Designing a minibinder for a DUF177 domain-containing protein

The target is a DUF177 domain-containing protein from a Flavobacteriales bacterium, and the sequence may cover just one domain.

Target sequence: MDALKEHTVEFAGLKDGLHDLHFTLDDAFFAAAADEELHGGSCAVAVKLDKNPNLLVADLHLVGSVRLDCDHCNAPLDHPVDGRLRQVYHLNGRQRFDGDDDVIGLDPDDHAIQLTHPMYECLRLALPARRVHPPGGCDPAVDAILDHQRGTPAGNDPRWSALNALKDKR

Starting design: MSHHHHHKGRSEEFKKIVKMIEELIKESAKSSPRKRKQARYVLKIAEESDGEDSLELLKMLLRMLREDEEQQ

In silico complex, binder last:
Amino acid sequence: MDALKEHTVEFAGLKDGLHDLHFTLDDAFFAAAADEELHGGSCAVAVKLDKNPNLLVADLHLVGSVRLDCDHCNAPLDHPVDGRLRQVYHLNGRQRFDGDDDVIGLDPDDHAIQLTHPMYECLRLALPARRVHPPGGCDPAVDAILDHQRGTPAGNDPRWSALNALKDKR
Amino acid sequence: MSHHHHHKGRSEEFKKIVKMIEELIKESAKSSPRKRKQARYVLKIAEESDGEDSLELLKMLLRMLREDEEQQ
Repeated sequence: MDALKEHTVEFAGLKDGLHDLHFTLDDAFFAAAADEELHGGSCAVAVKLDKNPNLLVADLHLVGSVRLDCDHCNAPLDHPVDGRLRQVYHLNGRQRFDGDDDVIGLDPDDHAIQLTHPMYECLRLALPARRVHPPGGCDPAVDAILDHQRGTPAGNDPRWSALNALKDKR
Repeated sequence: MSHHHHHKGRSEEFKKIVKMIEELIKESAKSSPRKRKQARYVLKIAEESDGEDSLELLKMLLRMLREDEEQQ
């Protein structure tokens, strides 16, 4: 995922201590992510940045909605998201970490951090594995067809049962 | 008396505080191996630091652990 300039924090001019930062994720962010499942969205990201001479700790809180496809009916779905992620940076540390991104070492001449990837990770971790409309949100005709294919057949032909569900609401 | 080698101005009280924090990390780490690893890293840097820097890092670590407890 490419870094976006608007999600950059220029930390070198910040005093030590706590800072509150705010960012937005919009369709440009989702286009840059190039995730085939995520079609767009609108999210607010609050970042609490704790700076000292050796470390930066960024606590992200991401809240908003993401456009994706319902895993039940395959129709569009605006899914809510509320996620948190912590990223740690070691200033002036070429310390080797095993590449898990749990702690990122910065060079002595770095003056900014890129939060684009942590924000994307926060978003993905905040989504459930199966994303579906709330009850009653899927097309009733699709629900009727899928329920008959999983459940007990009504009569001899599942297609007949699905057609009855469309016409006869008893 | 004062050399710039790794002078261990570490009291037994400091060592006890570090052990207590290590136990807190294990207990709070039910939530995430990633968060345990991050907390252990901060503790390592605090142990490698001197005086006031070490204290500020322990304070940062305690804030991290308290926040993790409150979000469970």

All structures and binding effects here are model predictions, so experiments might show something different.

The 72-residue binder lays its second and third helices against the target's strands and an acidic loop. From helix 2, Arg34, Lys37 and Gln38 meet the target's loop around Asp102, Tyr41 and Ile45 rest on its His90, and Val42 touches its Leu55. From helix 3, Leu57, Met60 and Met64 cover the target's Leu55 and Val57. The binder's Arg63, Glu67 and Asp68 form salt bridges with the target's Asp50, Lys48 and Arg86, respectively.

1. Problem: What do A29K, A39I and M60R do together? Solution: The variant ranks far worse than the start, and the model cannot place it reliably. Neither alanine has a steady target contact, whereas Met60 lies against the target's Asp50, Asn52, Leu55 and Val57. A charge may be unwelcome on that partly nonpolar patch, but the effects of the mutations cannot be separated.

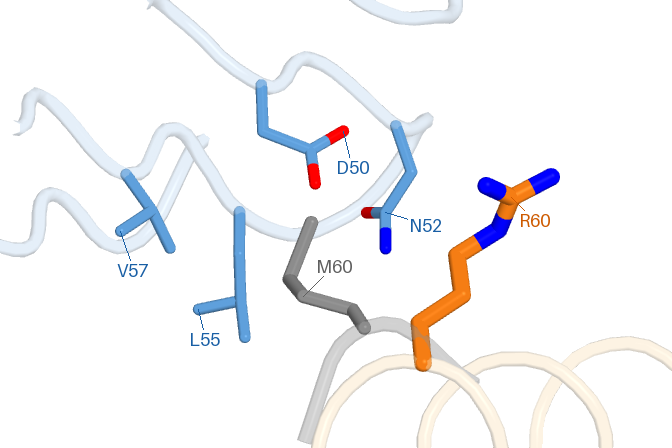
M60R is overlaid on the earlier pose, with the old side chain gray, the new one orange and target Asp50, Asn52, Leu55 and Val57 blue. Here and below, any dashes link polar atoms that lie close in one sampled model; the text follows the consensus of the predictions, so the two can differ.

2. Problem: How does E67P, in helix 3, fare? Solution: Predicted affinity decreases sharply. Glu67's salt bridge to target Lys48 disappears, as do the binder's Asp68 bridge to Arg86, Gln71 contact with Arg84 and Arg34 hydrogen bond to the Asp101 backbone. Proline cannot donate a helical hydrogen bond, so it probably distorts this end of the helix.

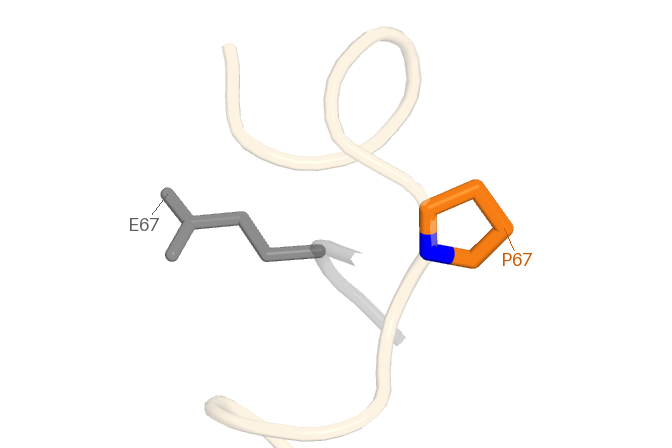
E67P is shown with the old binder overlaid on the new pose.

3. Problem: What happens with E67D at the same site? Solution: It ranks about level with the start, which remains the running best. The shorter acid gives up target Lys48 and sits near the like-charged Asp59, while binder Arg34 and Tyr41 lose contact with target Asp101 and Phe97. The Lys48 bridge therefore seems dispensable.

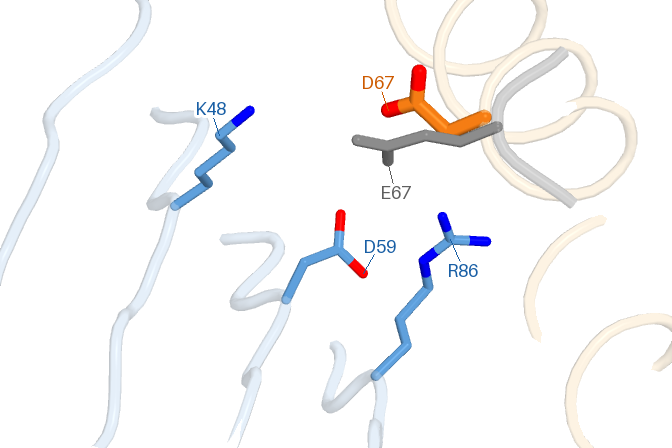
E67D is shown with target Lys48, Asp59 and Arg86.

4. Problem: What follows from combining R34G, L57V and M64Q? Solution: The variant is far less likely to bind, by the model, which finds no convincing placement. Glycine removes the Arg34 side chain, which pairs with target Asp102 and Glu121 and hydrogen-bonds to Gln87 and the backbone of Arg86 and Asp101. The other mutations shrink the cover over target Leu55 and put a polar group by Val57. Any of these could contribute.

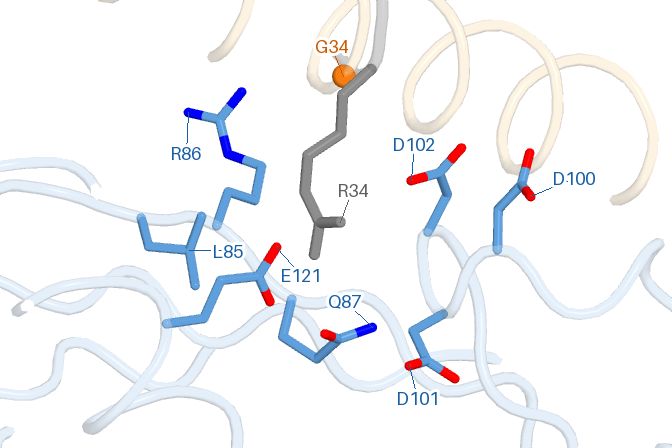
R34G is overlaid on the earlier pose near target Arg86, Gln87, Asp102 and Glu121.

5. Problem: How do V42A, R63F and E67I affect the design? Solution: They make a much poorer predicted binder, with no dependable pose. Alanine offers target Leu55 less surface than valine does, and the other replacements cannot form salt bridges with target Asp50 and Lys48. Since the Lys48 bridge seems dispensable, positions 42 and 63 are plausible causes, though neither is isolated.

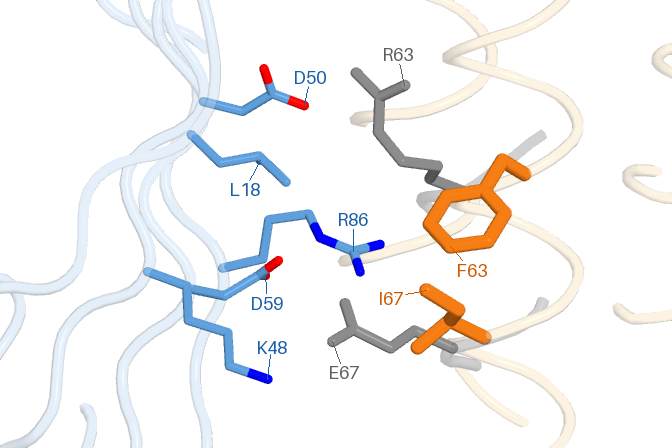
R63F and E67I are overlaid on the earlier pose near target Leu18, Lys48, Asp50 and Asp59.

6. Problem: What does L57I, in helix 3, do? Solution: Predicted affinity increases, and this variant becomes the running best. Leucine rests on target Leu55, while isoleucine touches both Leu55 and Asn54. Branching closer to the backbone may fit this spot better while keeping it nonpolar, although the added contact need not be the cause.

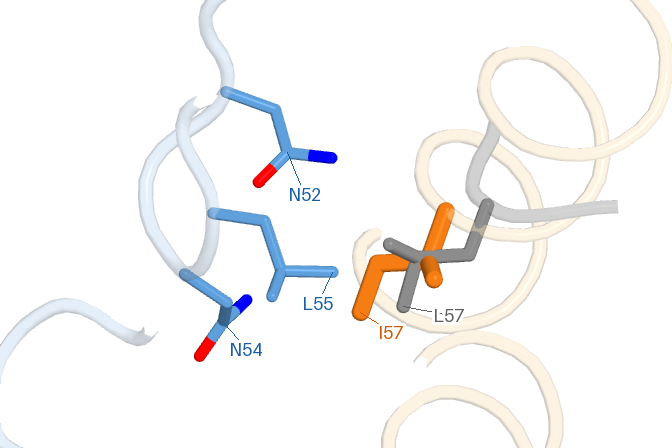
L57I is shown with target Asn52, Asn54 and Leu55.

7. Problem: With Ile57 carried forward, what is the effect of V42R? Solution: It is predicted to be very harmful, and the binder's position becomes uncertain. Val42 sits in helix 2 against target Leu55. A long, charged arginine probably finds neither room nor enough water in a space suited to a compact nonpolar group.

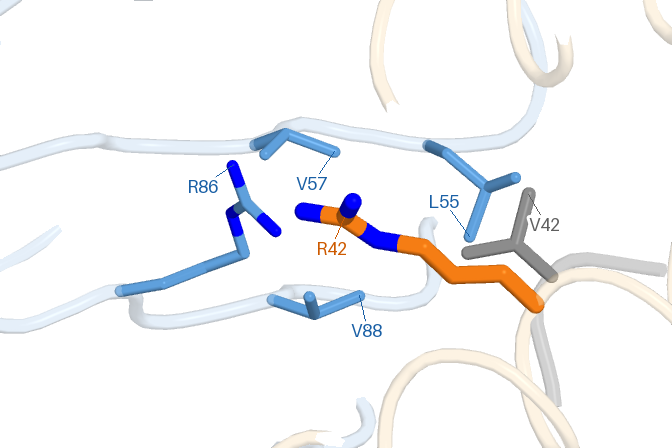
V42R is overlaid on the earlier pose among target Leu55, Val57, Arg86 and Val88.

8. Problem: How does Q38E, in helix 2, compare with the running best? Solution: It ranks far worse and has no trustworthy pose. Gln38 lies against target Val88 and hydrogen-bonds to the backbone of Arg86 and Asp102. Glutamate has nearly the same shape, but it lacks the amide's hydrogen-bond donor and brings negative charge toward the acidic loop, which likely explains the loss.

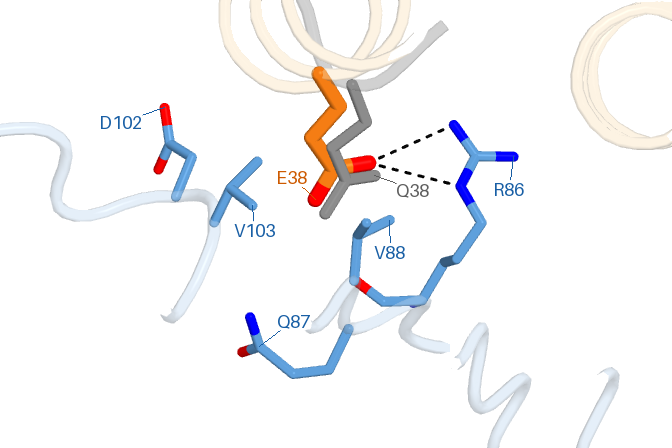
Q38E is shown with target Arg86, Val88 and Asp102.

9. Problem: What comes of K37R, E67T and Q71N together? Solution: They give a better predicted binder, and all three join Ile57 in the running best. Lys37 only grazes target Asp102 in the preceding design, whereas Arg37 forms a salt bridge with it. Thr67 trades the bridge to target Lys48 for faint contact with Asp59 and Arg86, and Asn71 stays against target Arg84. Binder Arg34 loses its contact with Leu85. The new bridge may help, but no single mutation can take the credit.

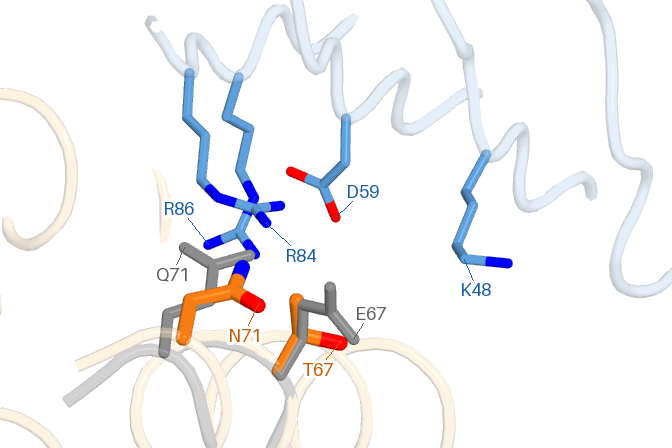
E67T and Q71N are shown with target Lys48, Asp59, Arg84 and Arg86.

10. Problem: What happens with E56S, in helix 3? Solution: It is predicted to be harmless, but brings no gain and is not kept. Glutamate and serine both merely brush target Asn52, which suggests that this side chain adds little to the interface.

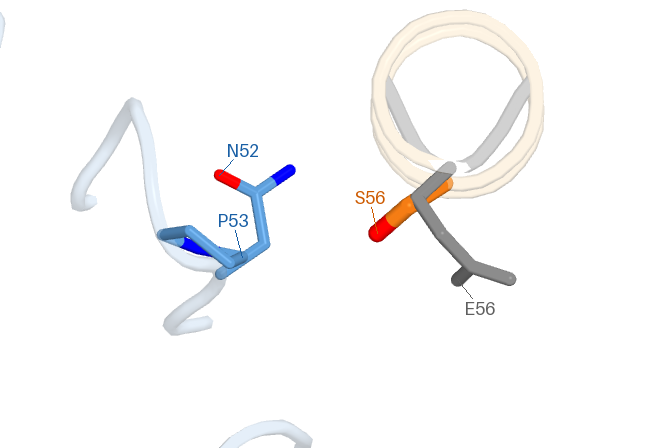
E56S is shown with target Asn52 and Pro53.

11. Problem: How does E56S fare alongside I17V and D68N? Solution: Predicted affinity is essentially unchanged, and the running best stands. Position 17, in helix 1, has no steady target contact either way, and Ser56 skims target Asn52 and Pro53. Asn68 replaces the salt bridge to target Arg86 with a hydrogen bond. Binder Asn71 gains a hydrogen bond to Arg84 and binder Arg37 settles against Asp102, which may offset the lost charge pair.

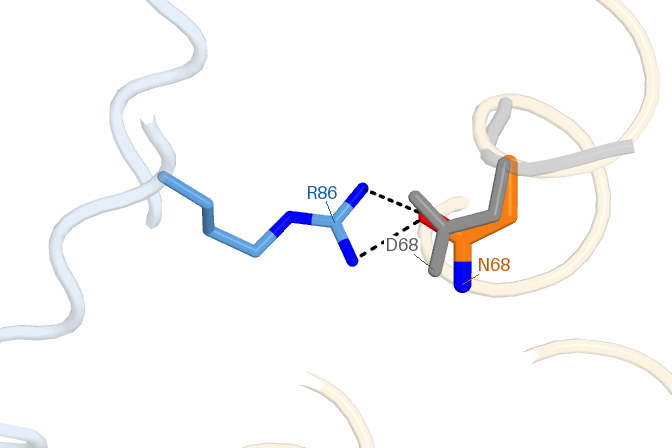
D68N is shown with target Arg86.

12. Problem: What do R34N, K35W and V42N do in helix 2? Solution: By the model, the variant is much less likely to bind and cannot be docked with confidence. Asn34 lacks arginine's reach and charge for target Asp102, Trp35 adds bulk where lysine hardly meets target Arg86, and Asn42 puts a polar group by target Leu55. Each is a possible cause.

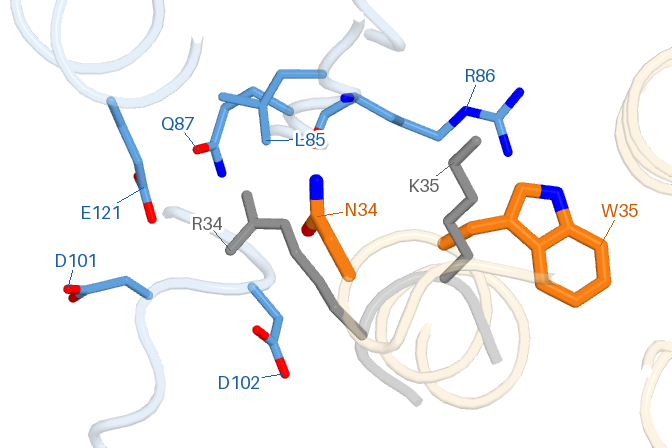
R34N and K35W are overlaid on the earlier pose near target Arg86, Gln87 and Asp102.

13. Problem: What results from K35S, R37K and I57L? Solution: The variant ranks worse and is set aside. Ser35 loses a faint contact with target Arg86, Lys37 pairs with target Asp100 as well as Asp102, and Leu57 touches target Asn54 and Leu55 just as isoleucine does. Binder Arg34 and Asn71 even gain interactions with Leu85 and Arg84, so the contacts do not explain the drop. The result is consistent with a preference for Ile57, as in trial 6.

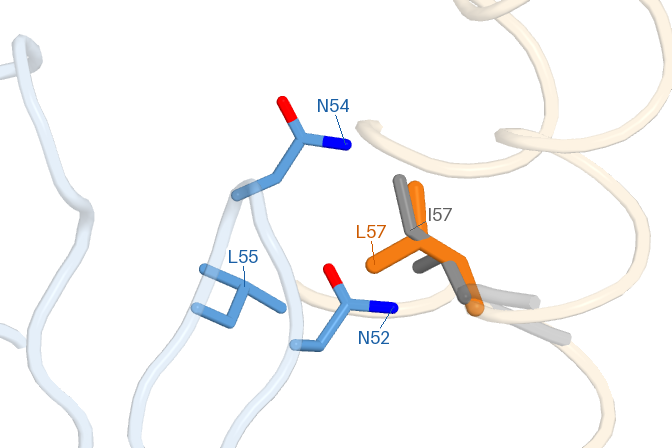
I57L is shown with target Asn52, Asn54 and Leu55.

14. Problem: What is the effect of M60T, in helix 3? Solution: Predicted affinity decreases, so Met60 stays. Methionine stretches across target Asp50, Lys51, Asn52, Leu55 and Val57. Threonine hydrogen-bonds to Asn52 and touches Leu55 but loses the rest, and binder Ile57 comes away from Leu55. The hydrogen bond apparently cannot replace the coverage of a long, flexible side chain.

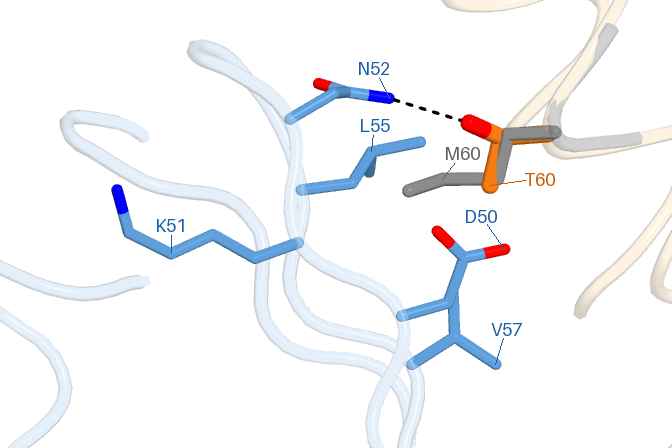
M60T is shown with target Asp50, Lys51, Asn52, Leu55 and Val57.

15. Problem: How does K35Q, in helix 2, fare? Solution: It ranks about the same and is not kept. Lysine only grazes target Arg86, and glutamine makes no steady contact, so the charge here seems to matter little.

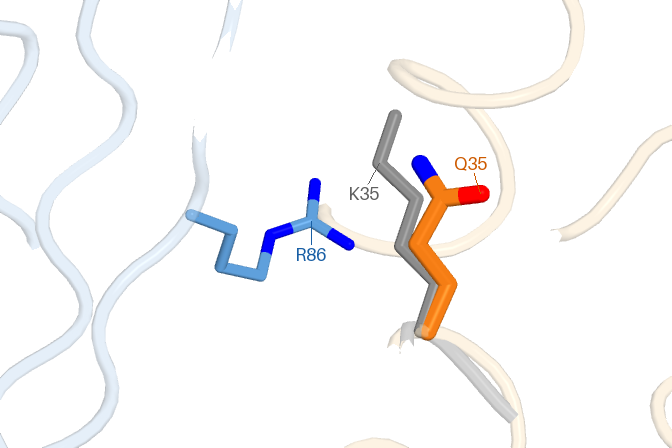
K35Q is shown with target Arg86.

The best design overall comes from trial 9 and carries K37R, L57I, E67T and Q71N. It ranks far better than the start, and its interface is predicted with confidence.

Final design: MSHHHHHKGRSEEFKKIVKMIEELIKESAKSSPRKRRQARYVLKIAEESDGEDSLEILKMLLRMLRTDEENQ

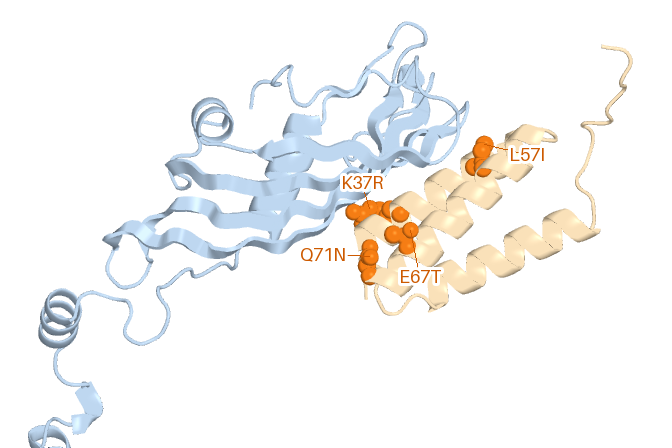
The final complex shows the target in pale blue and the binder in pale orange, with K37R, L57I, E67T and Q71N as orange spheres.

The predictions favor a binder that covers the target's Leu55 and Val57 with nonpolar side chains: a compact valine at 42, isoleucine over leucine at 57 and a long methionine at 60. Near the target's Asp102 they favor a neutral hydrogen-bonding amide at 38. They also appear to favor arginines at 34 and 37, although these change only in combination with other mutations.

The modelled interface also rests on binder Tyr41 and Ile45 against target His90, binder Met64 against Val57, and salt bridges from binder Glu48, Arg63 and Asp68 to target Arg96, Asp50 and Arg86. None of these is tested alone. Binder positions 35, 56, 67 and 68 tolerate some polar replacements. The predictions argue against arginine at 42, an acid at 38, a short polar residue at 60 and proline at 67.